Sequence Edits to a Minibinder Against a Teleost Esterase

The target is 1-alkyl-2-acetylglycerophosphocholine esterase from Teleostei.

Target sequence: MENQSLNYKNVWIVGDSYIRRGEERARETMGTSLGLDARVQWIGWGGLRWERLLPFIHQSLRGRAAPDVLLIHCGGNDLGNTKSLRLVADMKRDLQDLHWRFPGTKILLSAISQRRRWRTANPGKIDKTRKWVNNVMATFVQSFGGIFIPHPTIKFDNADLFLKDGVHLTPRGNYIFLNSMVHSLKD

Starting minibinder sequence: MSEEREFRTRRDILEQARPRLKYNYKFFEEFAEDFDPEERKLLRQLMREVAEFVRRFEEEERRAR

Modelled complex:
């Protein structure tokens, strides 16, 4: 009877304020290692837009071995500010580059979450665009063996998951966000 | 990695991909006028790539059974 052993993993979790706040919530709850037998590094930057992600990752990796897992949460700050086709093109280009450059790294892409408030004029269109971007990128990431992390519980109409700004999550919302990541990292 | 886990994972991907593809076509139909002709051409190419991915995954699932 054979069993597969899980190897220790070096995990990088990179992204915008959702990642920064997710780290804070993890510290308060399950610990920043997320209960994994792995070294987890959190690299979050408030307001991060996608165009800054790849330089940010490359700078952080300078002089270090590539991680076993690279989990990315970014793109929400681009919606309503960057044309959606340009955002998708940039996301495809950059994830393909990361996959090609670091073939031993499993790429996990975290879905752009719904918000109760978008800073620009047409929130209904922005939310539909968000879903379209997520759908395209889920298929793309899966096409090279990566993993897409959905956040089905974090919905516009679950107001209790959002702070008053309608963008950032309550402690309960952040815990749900973290659990989605943990489930995907255990696979 | 067990073959059972890989088979289950591929099936899950297909079950997720079909409604995503359907939504993507609906999105394009609803918002096509927000894109100029060159952008619409790129969108159609992107949708064809996604559809082709789904078809290839369906073929791989059948062979793995």
């Amino acid at each position: 009877m054979e069993n597969q052993s899980l190897n220790y993993k070096n995990v990088w979790i990179v992204g915008d304020s959702y990642i920064r706040r997710g780290e804070e919530r993890a510290r308060e709850t399950m610990g920043t290692s997320l209960g994994l037998d792995a070294r987890v590094q959190w690299i979050g930057w408030g307001g991060l837009r996608w165009e800054r992600l790849l330089p940010f990752i490359h700078q952080s990796l300078r002089g270090r071995a590539a991680p076993d897992v690279l989990l990315i949460h970014c793109g929400g700050n681009d919606l309503g500010n960057t044309k959606s086709l340009r955002l998708v093109a940039d996301m495809k280009r950059d994830l393909q580059d990361l996959h090609w450059r670091f073939p031993g790294t499993k790429i996990l892409l975290s879905a752009i979450s719904q918000r109760r408030r978008w800073r620009t004029a047409n929130p209904g269109k922005i939310d539909k665009t968000r879903k379209w971007v997520n759908n395209v990128m889920a298929t793309f990431v899966q096409s090279f063996g990566g993993i897409f992390i959905p956040h089905p519980t974090i919905k516009f109409d679950n107001a209790d998951l959002f702070l008053k700004d309608g963008v950032h999550l309550t402690p309960r919302g952040n815990y749900i966000f973290l659990n989605s990541m943990v489930h995907s990292l255990k696979d | 990695m067990s073959e059972e886990r890989e088979f289950r994972t591929r099936r899950d991907i297909l079950e997720q991909a079909r409604p995503r593809l359907k939504y993507n076509y609906k999105f394009f139909e609803e918002f096509a006028e927000d894109f100029d002709p060159e952008e619409r051409k790129l969108l159609r190419q992107l949708m064809r790539e996604v559809a082709e991915f789904v078809r290839r995954f369906e073929e791989e699932e059948r062979r793995a059974r």

Every structure and every statement about binding below comes from computational prediction, not from measurement.

1. The edit F31D, in helix 1 of the binder, is predicted to be severely damaging. F31 lies against target residues K125 and K128, and the aspartate forms salt bridges with those same lysines. Lysine has a long hydrocarbon stem beneath its charged tip, and the result suggests that covering these stems with a ring is worth more here than pairing the charges. The starting design remains the parent sequence, on which the next edit is made.

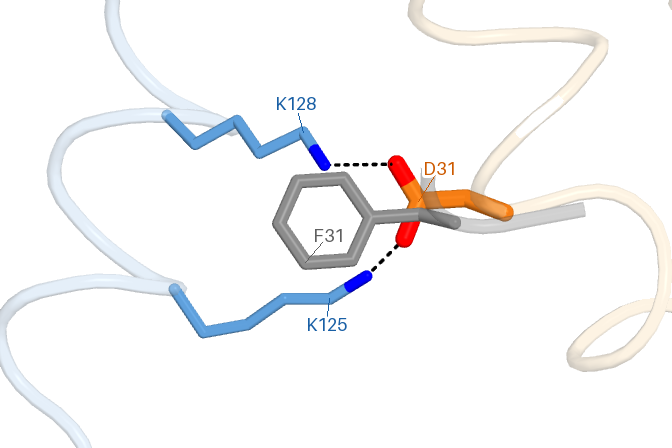
The F31D edit, with the old side chain in gray, the new one in orange, and target residues K125 and K128 in blue. Here and below, any dashes link polar atoms that lie close in one sampled model; a bond that most other predictions lack is treated as absent in the text.

2. With I13L, also in helix 1, predicted affinity is essentially unchanged. Leucine rests against the target's Q142 as isoleucine does, although binder residue F53 loses its contact with that glutamine. The two aliphatic side chains are equal in size and appear interchangeable here. The edit is not kept.

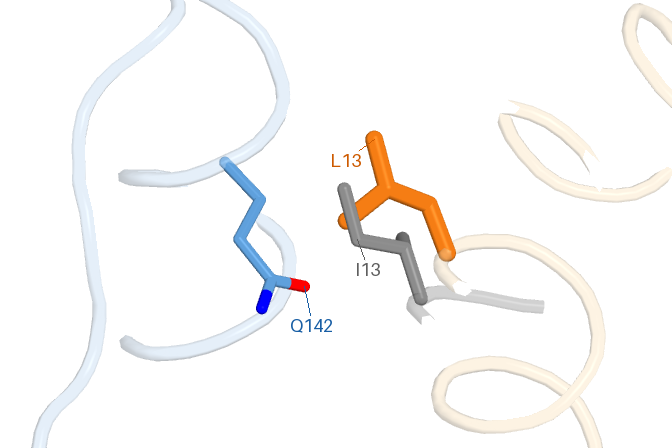
The I13L edit beside target residue Q142.

3. In helix 2, E39I gives a far poorer predicted binder. The parent's glutamate forms a salt bridge with target K83 and touches target L85. Isoleucine cannot pair with a charge, which may account for the loss, but the variant cannot be placed reliably on the target, so its contacts are unknown. E39 is retained.

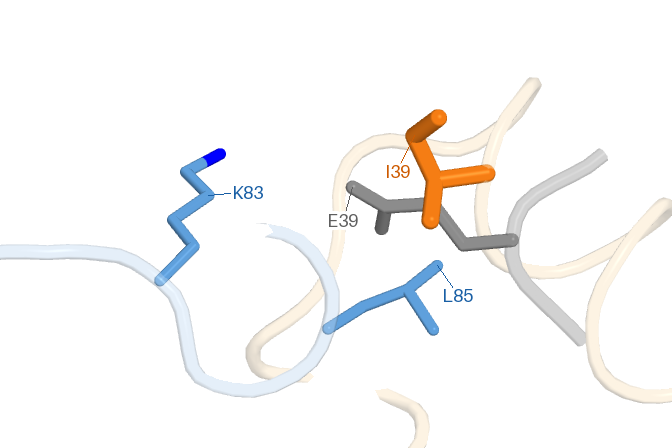
The E39I edit, with K83 and L85 of the target.

4. The helix 1 edit N24D is predicted to be tolerated, without benefit. Aspartate keeps the asparagine's contact with target W132 and also reaches target N135, to which it hydrogen bonds. The new bond may only repay the cost of drawing a charged group out of water. The parent sequence stays as it is.

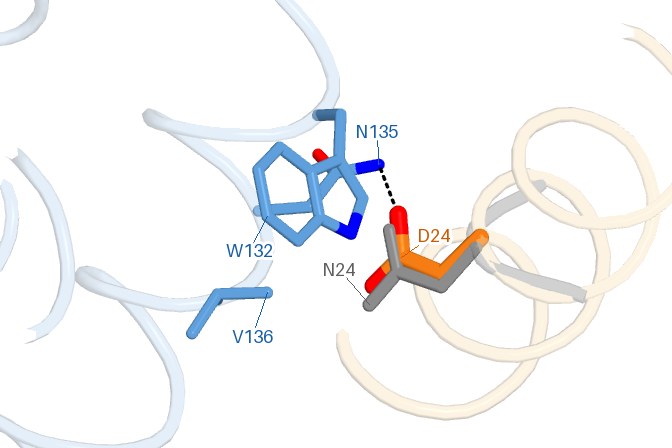
Target residues W132, N135 and V136 around the N24D edit.

5. Predicted affinity is lower after R20K in helix 1. The arginine lies along target N135 and A138 and hydrogen bonds to target Q142. Lysine preserves the positive charge and the packing but not the hydrogen bond. Charge alone therefore seems insufficient, and the longer reach and flat guanidinium group of arginine probably suit this polar patch better. The edit is discarded.

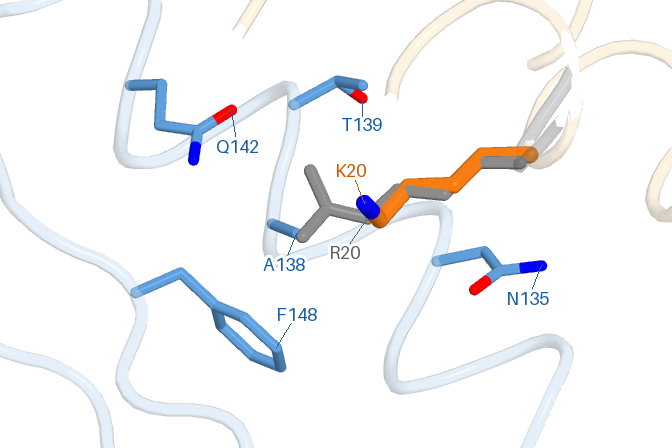
The R20K edit among target residues N135, A138, T139, Q142 and F148.

6. F27L, in helix 1, is computed to be highly unfavorable. The phenyl ring spans target K128, T129 and W132, whereas leucine no longer reaches T129. Its neighbors in the binder change too: Y23 loses its hydrogen bond to the K128 backbone and its contact with W132, and E30 loses its salt bridge to K128. New contacts from binder N24, D34 and F35 to target N135, K128 and K125, respectively, do not compensate. The ring plausibly seats this whole stretch of helix, and it is kept.

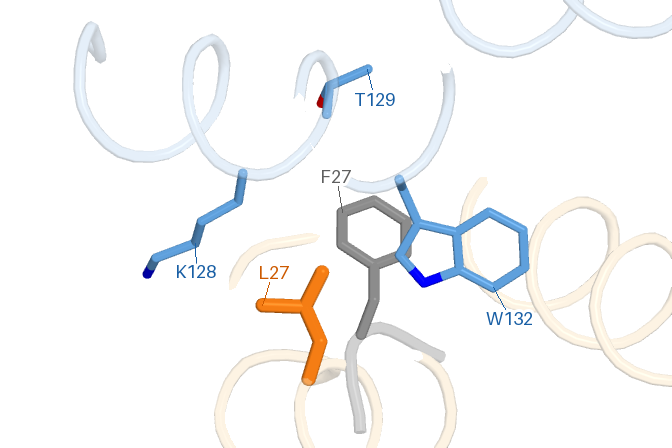
The F27L edit facing target residues K128, T129 and W132.

7. The variant carrying F31L in helix 1 is inferior to the parent sequence by the score. Where phenylalanine covers target K125 and K128, leucine makes no lasting contact with the target. The penalty is smaller than for aspartate, but hydrophobicity apparently does not suffice without the reach to meet the lysines. The edit is dropped.

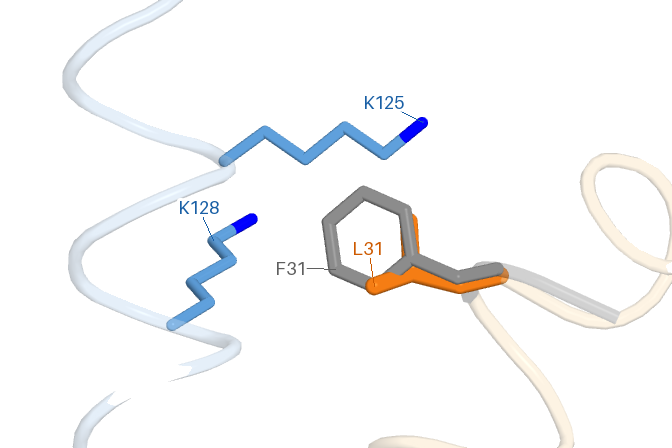
The F31L edit, with the target lysines K125 and K128.

8. I13M is computed to be neutral. Methionine meets target Q142 just as isoleucine and leucine do, so this helix 1 position seems indifferent to the shape of a medium-sized nonpolar side chain. The parent sequence keeps I13.

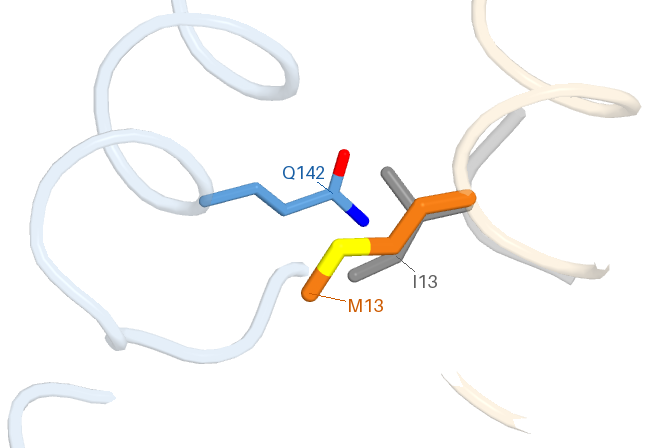
Target residue Q142 next to the I13M edit.

9. R20D, in helix 1, makes predicted affinity much lower. The modelling finds no dependable arrangement of this complex, so there are no new contacts to compare with those of arginine at target N135, A138 and Q142. Aspartate both shortens the side chain and reverses its charge, and this step cannot separate the two effects. Arginine stays.

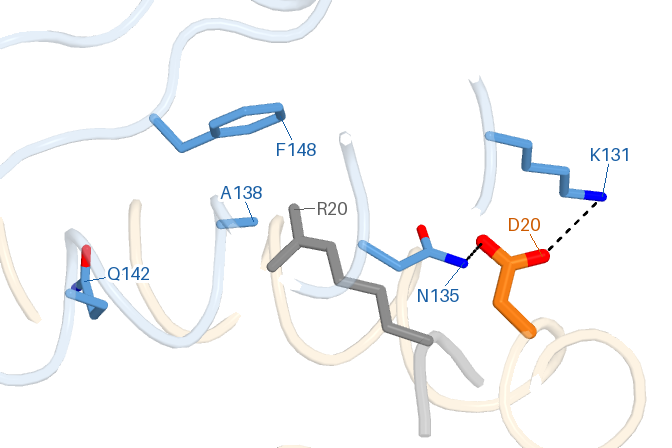
The R20D edit, with target residues K131, N135, A138, Q142 and F148.

10. A poorer predicted binder results from F31H in helix 1. Histidine only grazes target K128 and gives up the phenylalanine's contact with target K125. Binder Y23 and E30 lose their polar links to K128, and binder F27 leaves target T129, while binder N24 gains a hydrogen bond to target N135 and binder D34 settles against K125. Together with the aspartate and leucine results, this suggests a need for a large nonpolar ring, which the smaller, more polar imidazole does not meet. The edit is not carried forward.

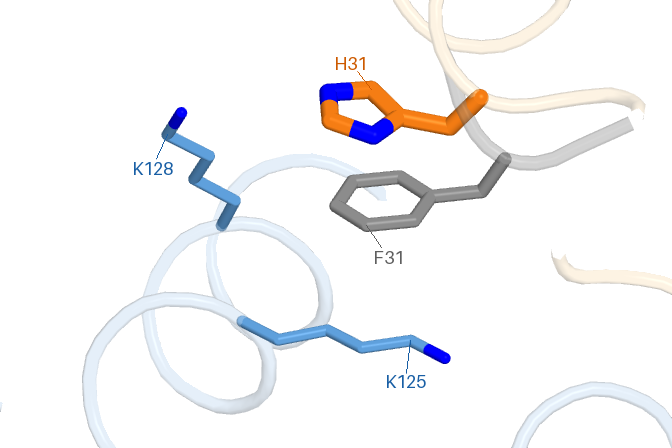
The F31H edit near K125 and K128 of the target.

11. The Y23W variant, altered in helix 1, is about level with the parent sequence by the score. Tyrosine hydrogen bonds to the backbone of target K128 and leans on target K131 and W132; tryptophan lies against these residues without the bond. Binder N24 gains a hydrogen bond to target N135, and binder R20 loses its own to target Q142. Since that loss brings no net penalty here, the same bond may not wholly explain step 5. Y23 is retained.

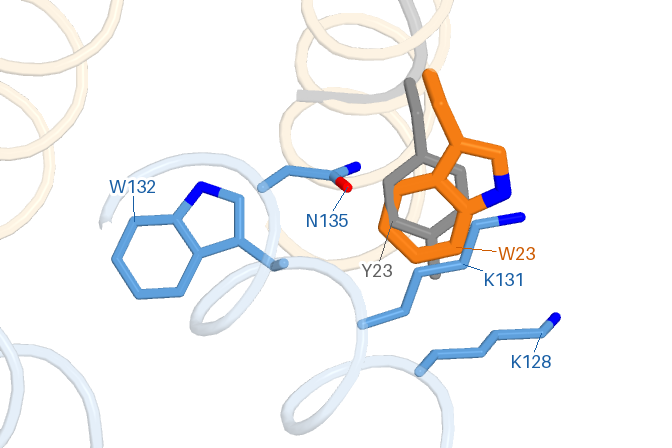
The Y23W edit among target residues K128, K131, W132 and N135.

12. R20I, in helix 1, is predicted to be very damaging. Isoleucine still touches target N135 and picks up target T139, but it lacks the arginine's contacts with A138 and Q142. With lysine costing less than either isoleucine or aspartate, the position appears to favor a long side chain ending in a positive, hydrogen-bonding group. The parent sequence is unchanged.

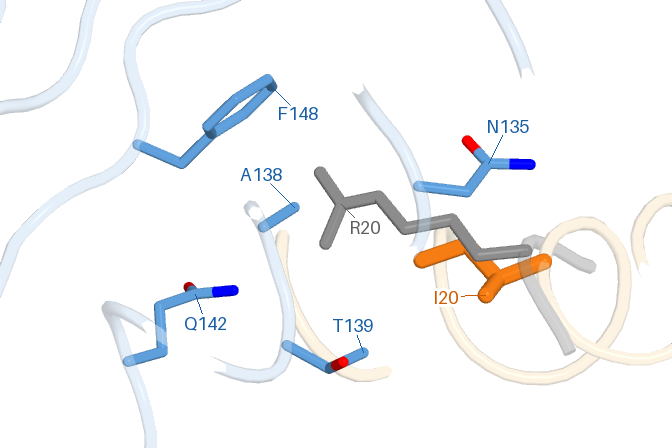
Target residues N135, A138, T139, Q142 and F148 around the R20I edit.

13. Predicted affinity holds roughly steady with Y23E in helix 1. The tyrosine's packing and backbone hydrogen bond give way to a salt bridge with target K131 and a hydrogen bond to target N135. Polar interactions can seemingly stand in for a ring here, as they cannot at binder position 31. The edit offers no gain and is not adopted.

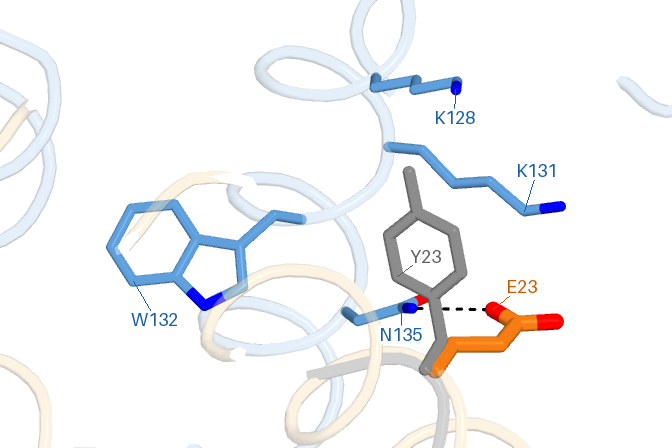
The Y23E edit, with K128, K131, W132 and N135 of the target.

14. A64L, near the C-terminal end of helix 2, is computed to be favorable. Neither alanine nor leucine is in sustained contact with the target, so the contacts do not explain the gain. An effect on the binder's own helices is possible but unproven. The edit is carried forward into a new parent sequence.

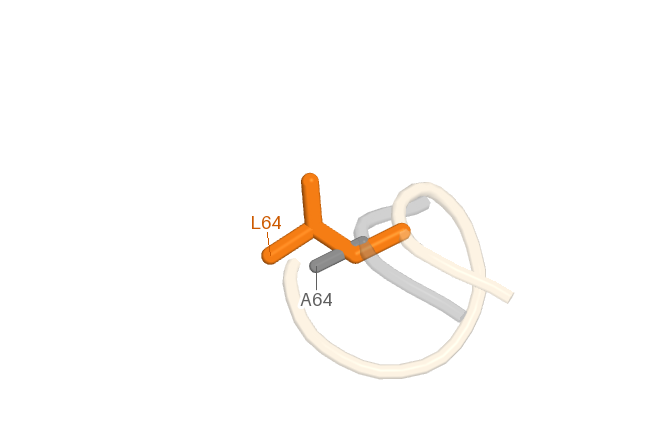
The A64L edit, with no target residue near enough to be drawn.

15. Adding F53L in helix 2 gives a better predicted binder than the parent sequence with A64L alone. Phenylalanine contacts target T139, Q142 and S143; leucine keeps T139 and S143 but exchanges Q142 for the nonpolar target residue F140. Binder Q16 gains a hydrogen bond to Q142, binder F57 meets T139, and binder L46 shifts from target K92 to V136, while binder F35 and L43 part from target L85. The smaller side chain may fit better beside F140 and let its neighbors approach the target, although no single contact can be credited. The edit is kept.

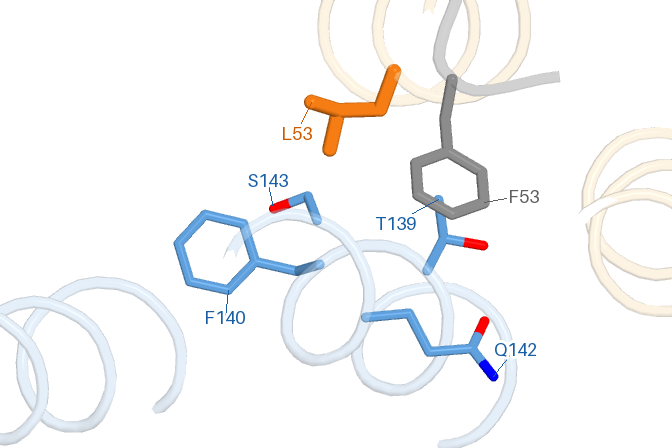
The F53L edit facing target residues T139, F140, Q142 and S143.

The best design overall combines A64L and F53L. It is far superior to the starting design by the score, and its interface is predicted with confidence.

Final sequence: MSEEREFRTRRDILEQARPRLKYNYKFFEEFAEDFDPEERKLLRQLMREVAELVRRFEEEERRLR

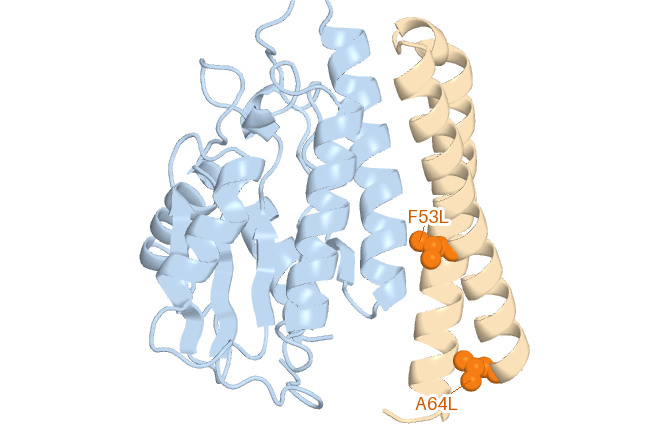
The whole final complex, with the target in pale blue, the binder in pale orange, and the edited side chains L53 and L64 as orange spheres.

The predictions favor a binder that lays two helices along the target's helical surface from K125 to S143. Among the positions tested in helix 1, 20, 27 and 31 carry the interface. Phenylalanine is preferred at 27, against target K128, T129 and W132, and at 31, against target K125 and K128. Arginine is preferred at 20, where it extends across target N135 and A138 to Q142. In helix 2, the predictions favor glutamate at 39, paired with target K83, and leucine over phenylalanine at 53, beside target T139, F140 and S143. They also favor leucine at 64, away from the interface, for reasons that remain unclear.

Other binder positions are more permissive: 13 accepts leucine or methionine, 23 accepts tryptophan or glutamate, and 24 accepts aspartate, all without predicted gain. The changes to avoid are a smaller side chain at 27, a smaller or more polar one at 31, a nonpolar replacement such as isoleucine at 39, and a shorter residue at 20, even one that keeps the charge. A new salt bridge or hydrogen bond does not in itself raise predicted affinity, and at position 31 the target's lysines are better matched by a broad nonpolar ring than by an opposite charge.